Mutating a minibinder against a Streptomycetaceae SH3 domain-containing protein

The surface that the binder covers on this target, an SH3 domain-containing protein from Streptomycetaceae, is a patch of strands rich in tryptophan and tyrosine, bordered by largely polar loops. All structures and binding effects here are computed predictions, not experimental measurements.

Target sequence: MRKIATAAAAGLLSLGAVGAGAGVASAGSWGGYDTRDGGVALRTCANTSCTLQGRGYSDQSAWIYCFVTGQNINGNTGWSYKDHYLANGSYWATNYSANSYMWAYNTTYHC

Starting binder sequence: MIQADNMSPEEKKTMINFLRKLIKKMEEDLAKLKAAGGGGTSARARIEEKLRAAKQFLQELLSQ

The predicted pose of the binder on its target:
Amino acid sequence: MRKIATAAAAGLLSLGAVGAGAGVASAGSWGGYDTRDGGVALRTCANTSCTLQGRGYSDQSAWIYCFVTGQNINGNTGWSYKDHYLANGSYWATNYSANSYMWAYNTTYHC
Amino acid sequence: MIQADNMSPEEKKTMINFLRKLIKKMEEDLAKLKAAGGGGTSARARIEEKLRAAKQFLQELLSQ
Repeated sequence: MRKIATAAAAGLLSLGAVGAGAGVASAGSWGGYDTRDGGVALRTCANTSCTLQGRGYSDQSAWIYCFVTGQNINGNTGWSYKDHYLANGSYWATNYSANSYMWAYNTTYHC
Repeated sequence: MIQADNMSPEEKKTMINFLRKLIKKMEEDLAKLKAAGGGGTSARARIEEKLRAAKQFLQELLSQ
């Protein structure tokens, strides 16, 4: 029996150096949360010591403005600066989440 | 970070439902902004950018 989750090869991607829209004006992107273990922290800055505002879940989404460099989480120093949206489509707050726990529809730039 | 093209069927269904609700709400918000005197150009442009991208993403998910 083969495992269903073969896409975990995303661990092969280094977010630090490649694929960003460097030199190209790029809009932000819709994205969401990979919530395998009870929600993704929504924080006031790109560090686990920053205030925890809440948690994001797989039925919620974010408009990701840009990526920032922050605390290294599971080998990834990338964090998303984003507007968090509730499942009903309502804006909740603007905050940061570690890219190790997020997905994005398109790439966006580093700010 | 995982690209959207690796979404499971369940994740796609969830995102489609979210995008439909979001698009409806953002179109309503945009209409209210226009009725209230057009709003600021940058505020309108931000909503329109998010809305365009949401429609594109929904269209992509529905084509899969």

The 64-residue binder lays its N-terminal loop along target Met102 to Tyr105, while its two helices cover target Trp30, Trp63 and Tyr85. Each candidate is made by mutating the template, meaning the best binder so far, and is compared with it.

1. Binder Ile2 and Ala4 form backbone hydrogen bonds with the target strand around Ala104, Ala53 rests on target Trp63, and Phe57 lies against target Trp30, Trp103 and Tyr105. Are I2V, A4M, A53P and F57R together expected to make binding less effective? Prediction: Yes, far less effective. No reliable pose emerges. Proline may disrupt the second helix, and arginine may suit the aromatic patch poorly, but neither effect is isolated. The starting design remains the template.

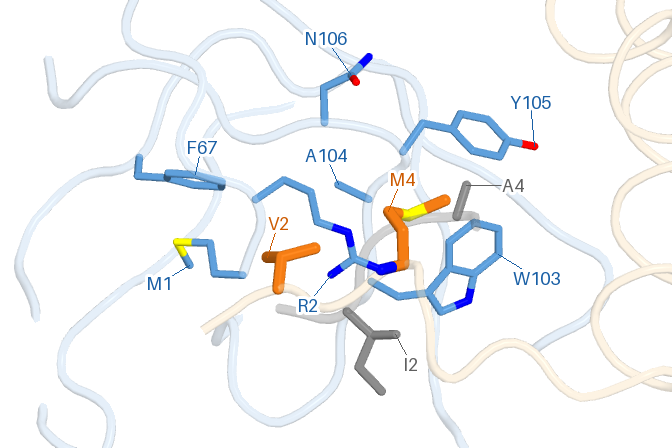
I2V and A4M near target Trp103, Ala104 and Tyr105, with old side chains gray, new ones orange and target residues blue. Dashes in these pictures mark polar contacts in a single prediction; the discussion ignores those that don't recur across predictions.

2. Binder Gln3 grazes target Ala104 and Tyr105, while Met7 and Met15 lean on target Trp103. Binder Lys50 lies against target Trp30 and Trp63, forms a salt bridge with Asp83 and hydrogen-bonds to Tyr85. How does a candidate with Q3M, M7F, M15N and K50R compare with the template? Prediction: It probably performs far worse and is dropped. Its placement is uncertain, so contacts cannot identify the cause. Polar asparagine may cover target Trp103 less well than methionine.

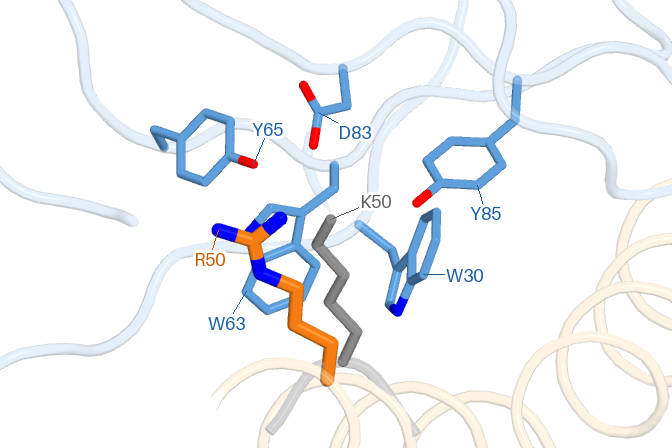
K50R, overlaid on the earlier pose, beside target Trp30, Trp63, Asp83 and Tyr85.

3. The backbone of binder Ile2 hydrogen-bonds to target Met102 and Ala104, and binder Ala53 touches target Trp63. Is the I2F, A53L candidate modelled as a tighter or a looser binder? Prediction: Looser, so the template stays. Binder Leu53 still meets target Trp63, and Phe2 reaches target Asp34, but binder positions 1, 2 and 4 lose their backbone bonds to the target. That unpairing plausibly outweighs new hydrogen bonds to target Tyr105.

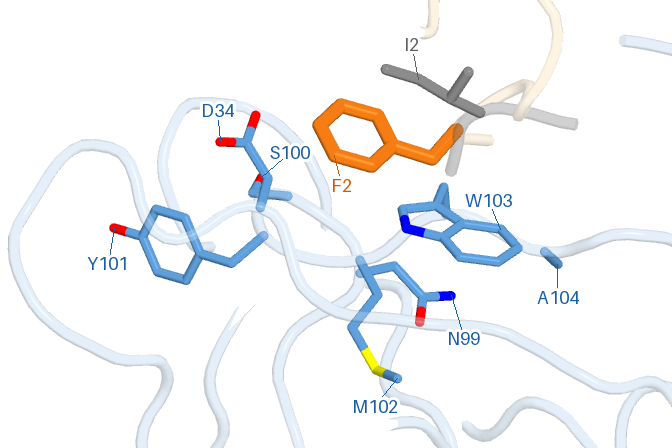
I2F with target Asp34, Met102, Trp103 and Ala104.

4. Binder Ile2 holds target Met102 and Ala104 through its backbone alone. Would you expect the I2R candidate to bind less or more avidly than the template? Prediction: Far more avidly, and it becomes the template. Binder Arg2 keeps the backbone bonds, adds a salt bridge to target Asp34 and lies against target Trp103, although binder Met1 loses its bond to target Asn99. Arginine probably fits because its long stem can cover the ring while its charged tip reaches the acid.

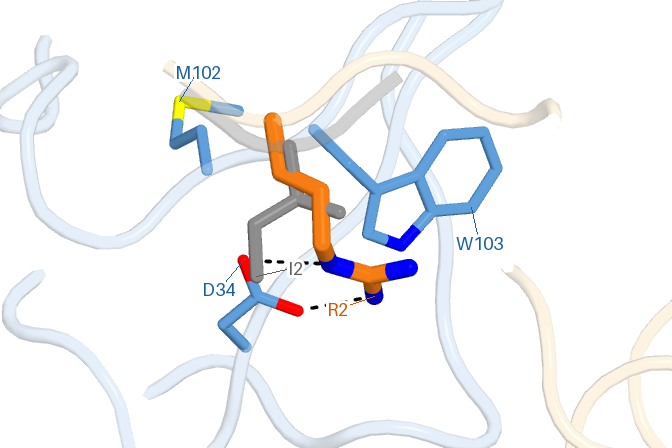
I2R with target Asp34, Met102 and Trp103, the old binder overlaid on the new pose.

5. Binder Lys50 engages target Trp30, Trp63, Asp83 and Tyr85, and Ala53 also touches target Trp63. Are K50F and A53V predicted to render the binder less effective? Prediction: Yes, much less effective, and neither is kept. Binder Phe50 and Val53 retain tryptophan contacts, but the polar bonds of position 50 vanish, the pose shifts and binder Phe57 leaves target Trp103. Nonpolar contact apparently cannot replace what lysine supplies.

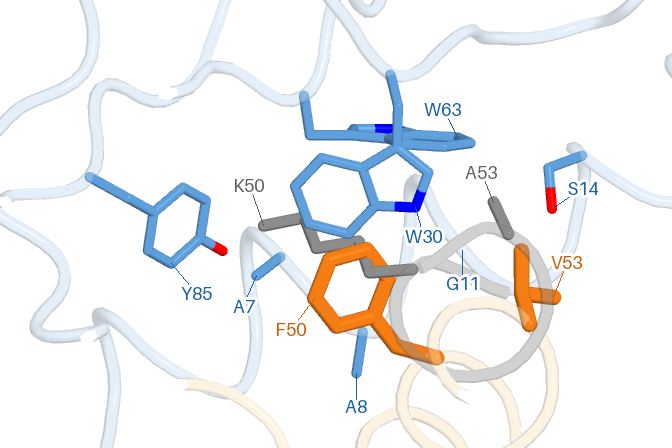
K50F and A53V near target Trp30, Trp63 and Tyr85.

6. The positive charge of binder Lys50 pairs with target Asp83. How does K50D alone affect the binder relative to the template? Prediction: It probably underperforms by a wide margin and is discarded. No dependable complex is modelled. Aspartate is likely too short to stretch along the target's tryptophans, and it would bring a negative charge toward target Asp83.

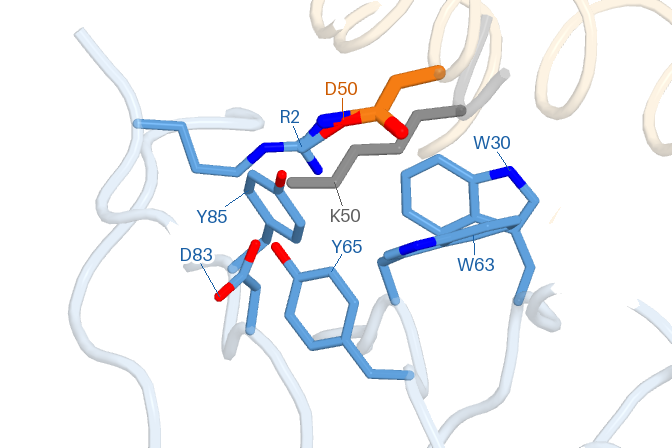
K50D with target Trp30, Trp63, Asp83 and Tyr85.

7. Binder Arg52, on the second helix, has no lasting contact with the target. Is the R52Y candidate predicted to be tighter or looser? Prediction: Neither; affinity roughly matches the template, which is retained. Tyrosine finds no steady partner either, which probably explains why such a different side chain matters so little.

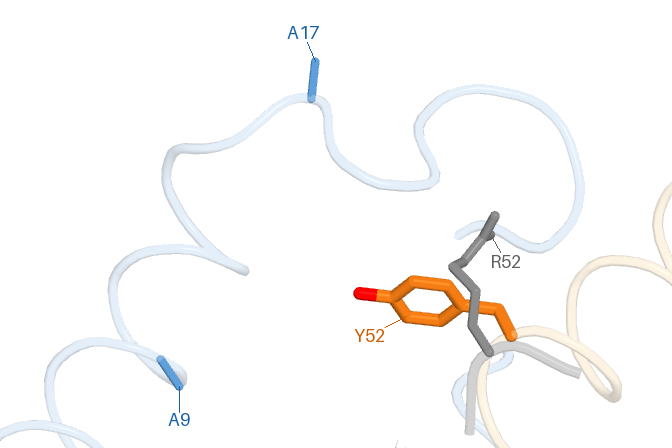
R52Y with target Ala9 and Ala17.

8. Binder Arg2 and Lys50 form salt bridges with target Asp34 and Asp83, respectively. Would you expect less or more avid binding with R2Y and K50E? Prediction: Far less avid, so both basic residues stay. The candidate cannot be placed with confidence. Neither replacement can form a salt bridge with an acid, and glutamate probably repels target Asp83, as suggested for K50D.

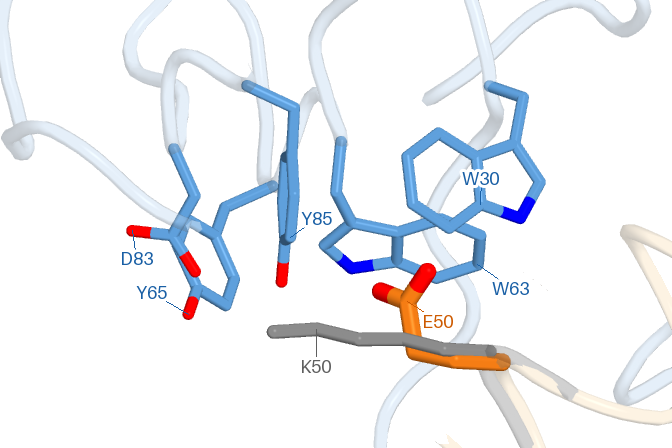
K50E, overlaid on the earlier pose, near target Trp63, Asp83 and Tyr85.

9. In the present template, binder Met7 only brushes target Trp103, and binder Ser42 makes no steady contact. Are M7L and S42R expected to make binding less effective? Prediction: No, more effective, and both enter the template. Binder Leu7 settles against target Trp103, while Arg42 of the binder stays free. Binder Met15 also gains contact with target Ser61, and Glu60 hydrogen-bonds to target Tyr105. Better packing by leucine is a plausible cause, though the mutations are not tested apart.

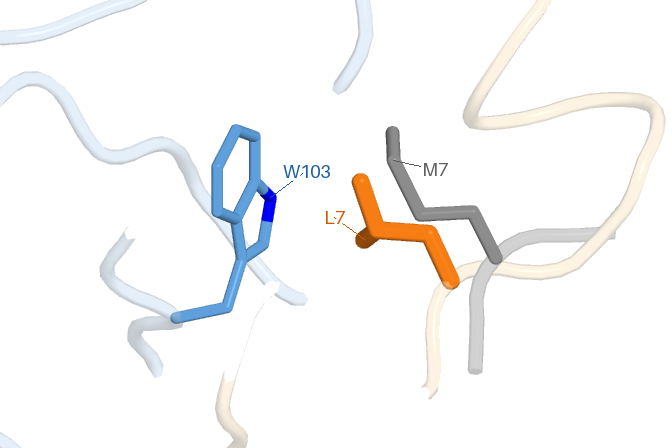
M7L beside target Trp103.

10. Binder Glu49 hydrogen-bonds to target Ser26 and the Ala27 backbone and touches Trp63, while binder Lys50 bonds to target Trp30, Asp83 and Tyr85. How does the E49K, K50F candidate measure up to the template? Prediction: It probably falls far short and is set aside. The pose moves, leaving binder Phe50 against target Val18, Trp30 and Trp63 without those polar bonds. Binder Lys49 merely skims target Ala22, so a lysine one position earlier seems no substitute.

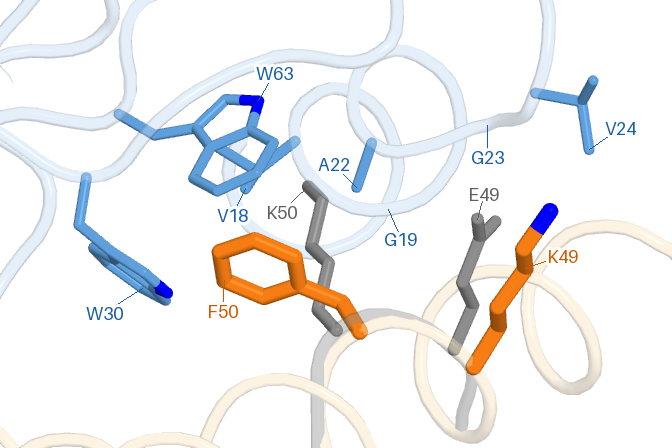
E49K and K50F near target Val18, Ala22, Trp30 and Trp63, the old binder overlaid on the new pose.

11. Binder Gln3 grazes target Ala104 and Thr107, Lys21 meets target Asn88, Leu22 covers target Trp30, Tyr85 and Gly89, and binder Arg46 has no steady partner. Do Q3S, K21R, L22V and R46I give tighter or looser predicted binding? Prediction: Tighter, and all four are carried forward. Binder Arg21 adds a hydrogen bond to the backbone of target Ala87, and binder Val22 keeps leucine's partners, while Ser3 and Ile46 scarcely reach the target. Binder Lys25 gains target Asn88 and Gly89, and binder Met26 gains target Trp30, though binder Lys50 stops lying against that ring. The first helix may seat more closely, but no single mutation can be credited.

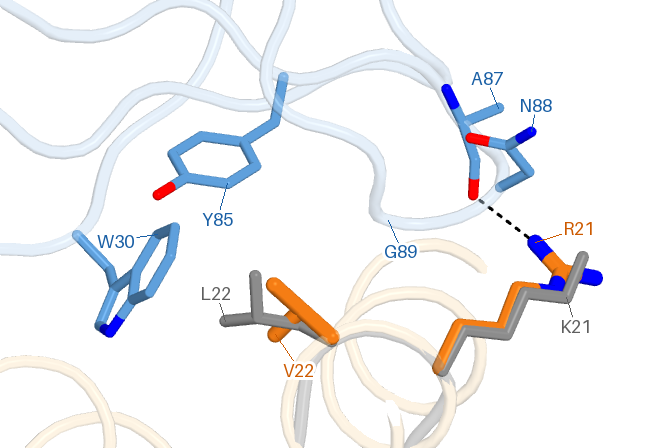
K21R and L22V with target Trp30, Tyr85, Ala87 and Asn88, the old binder overlaid on the new pose.

12. Binder Met1 nestles among target Phe67, Asn99 and Met102 to Ala104, and binder Arg21 bonds to target Ala87. Binder Asp29 grazes target Leu15, and binder Leu33 lacks steady contact. Would you expect M1Y, R21M, D29Q and L33M to make binding less or more avid? Prediction: About equally avid, leaving the template unchanged. Binder Tyr1 keeps much of methionine's packing and hydrogen-bonds to target Thr107, whereas Met21 loses the bond to target Ala87. The other new residues make no steady contact. Gains and losses may cancel.

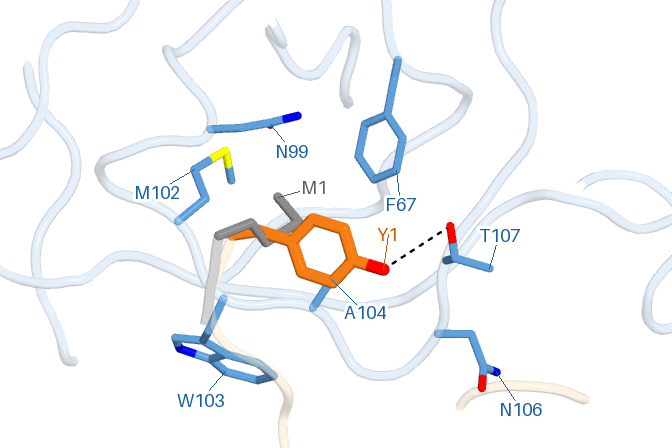
M1Y among target Phe67, Met102, Ala104 and Thr107.

13. Binder Glu49 now rests on target Ser26 and Trp63, and binder Gln56 hardly reaches target Tyr105. Are E49A and Q56E predicted to make binding less effective? Prediction: No, about equally effective, and the template stands. Binder Ala49 touches target Ala25 and Ser26, binder Glu56 stays marginal, and Glu60 loses its hydrogen bond to target Tyr105. These edge interactions seem to contribute little.

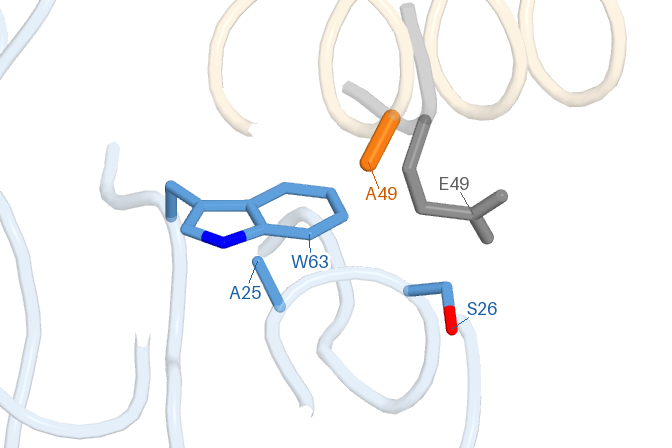
E49A with target Ala25, Ser26 and Trp63.

14. Binder Met1 sits by target Phe67, Arg2 pairs with target Asp34, Glu49 touches target Trp63, and Ala54 faces target Trp30. How does a candidate with M1I, R2Q, E49G and A54F compare with the template? Prediction: It probably does far worse and is not adopted. Without a trustworthy pose, the reasons are conjecture: glutamine lacks the charge for a salt bridge, glycine tends to destabilize helices, and phenylalanine may crowd target Trp30.

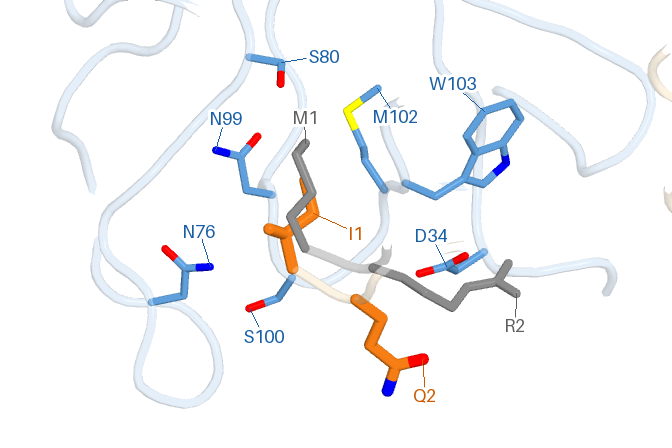
M1I and R2Q, overlaid on the earlier pose, near target Asp34, Met102 and Trp103.

15. Binder Met15 and Phe57 both contact target Trp103, Lys50 pairs with target Asp83, and Ala54 touches target Trp30. Is the M15Y, K50F, A54I, F57W candidate modelled as tighter or looser? Prediction: Far looser, so none is kept. No convincing bound arrangement appears. Losing the lysine may be enough to explain this, so the result says little about the other three enlarged side chains individually.

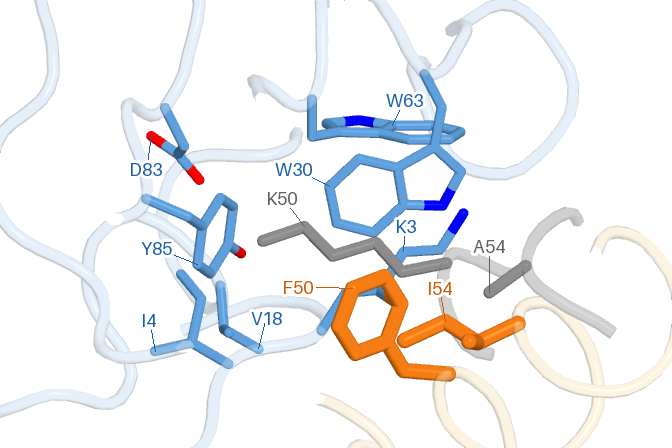
K50F and A54I near target Trp30, Trp63, Asp83 and Tyr85.

16. Binder Met1 fills the site between target Phe67 and Ala104, while binder Phe18 spans target Trp30, Ser61, Tyr85, Ala87 and Gly89. Would you expect the M1E, F18L candidate to bind less or more avidly? Prediction: Far less avidly, and the template holds. Binder Glu1 gains a backbone bond to target Asn99 but loses Trp103 and Ala104. Binder Leu18 touches target Gln60, Ser61 and Ala87, missing the aromatic rings. A charge in a largely nonpolar site and the lost ring contacts could both contribute.

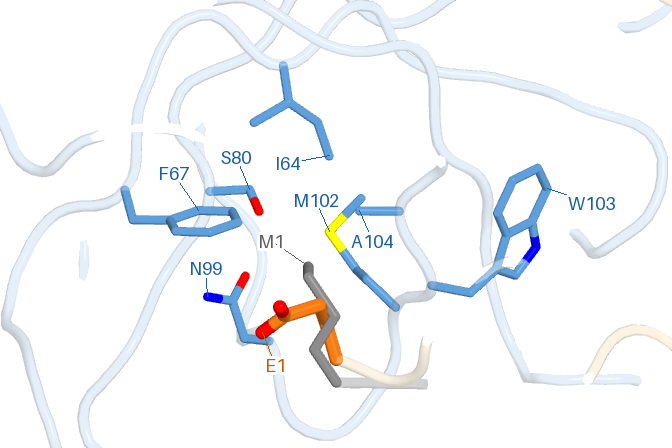
M1E among target Phe67, Asn99, Met102 and Trp103.

17. Binder Arg2 pairs with target Asp34, Phe18 meets target Trp30 and Tyr85, Ile47 grazes target Leu15, and Glu60 hydrogen-bonds to target Tyr105. Are R2Y, F18Y, I47V and E60H expected to render the binder less effective? Prediction: Yes, far less effective, and all are dropped. In a shifted pose, binder Tyr2 keeps its backbone bonds but has no salt bridge. Binder Tyr18 leaves the rings and hydrogen-bonds to target Ser61 and the Leu86 backbone. Binder Val47 rests on target Leu15, and His60 touches target Tyr105 without bonding. The new polar contacts apparently fail to repay the lost charge pairing and aromatic packing.

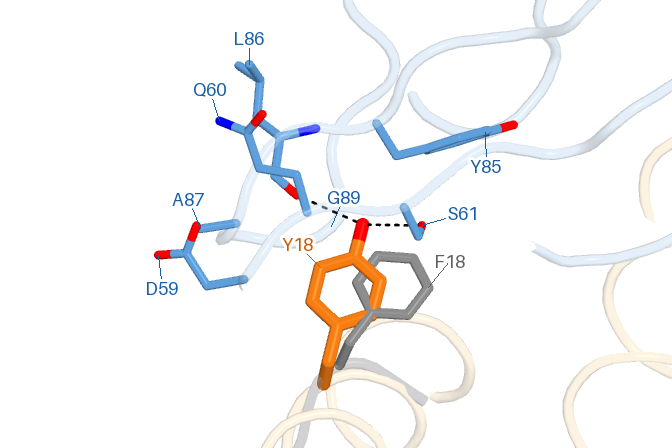
F18Y with target Ser61, Tyr85, Leu86 and Ala87.

18. Binder Ile47 makes only glancing contact with target Leu15. How does I47T affect the binder compared with the template? Prediction: It probably performs about the same, and isoleucine stays. Binder Thr47 brushes target Ser14 and Leu15, and binder Met26 gains contact with target Tyr85. Position 47 seems too peripheral for the added polarity to matter.

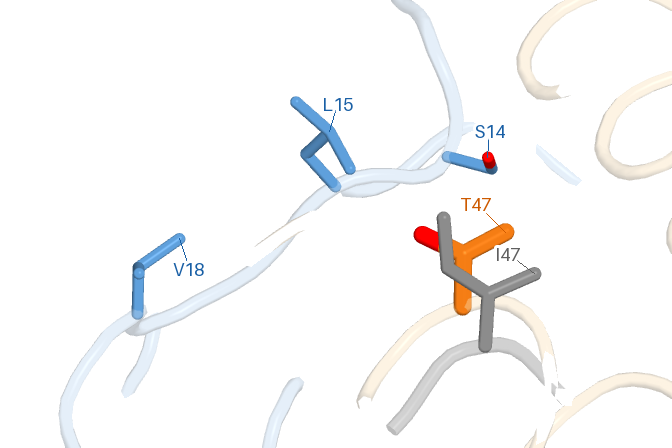
I47T near target Ser14, Leu15 and Val18.

The best design overall is candidate 11, which carries I2R, Q3S, M7L, K21R, L22V, S42R and R46I. It is predicted to bind far better than the starting design, with a confidently modelled interface.

Final binder sequence: MRSADNLSPEEKKTMINFLRRVIKKMEEDLAKLKAAGGGGTRARAIIEEKLRAAKQFLQELLSQ

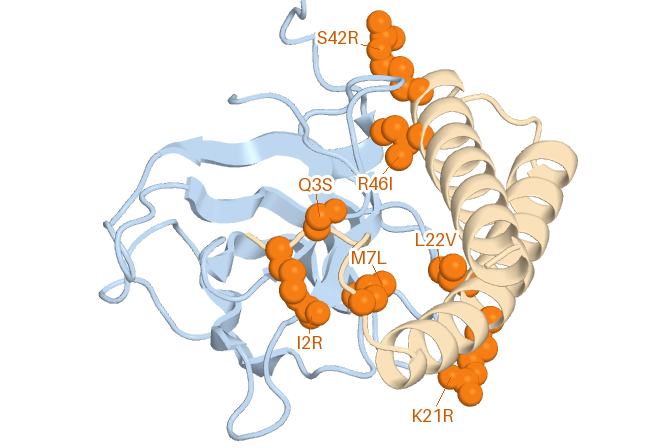
The final complex, with the target pale blue, the binder pale orange and side chains that differ from the start as orange spheres.

The predictions favor a binder that covers the target's aromatic rings and places long, positive side chains at the neighboring acids: Arg2 for target Asp34 and Lys50 for target Asp83. Single mutations support both choices. They also favor an N-terminal backbone paired with target Met102 and Ala104.

The nonpolar preferences are less certain because they come from combined mutations. The favored binder has Met1 by target Phe67, Leu7, Met15 and Phe57 around target Trp103, and Phe18 and Val22 against target Trp30 and Tyr85. It keeps small alanines at its positions 53 and 54, and its Arg21 reaches the target backbone. Binder positions 47, 49 and 52 tolerate some change, and tyrosine appears acceptable at position 1. The predictions argue against replacing binder Lys50 or removing the charge of Arg2 and, more tentatively, against an acid at position 1, substitutes for Phe18, and proline or bulk at positions 53 and 54.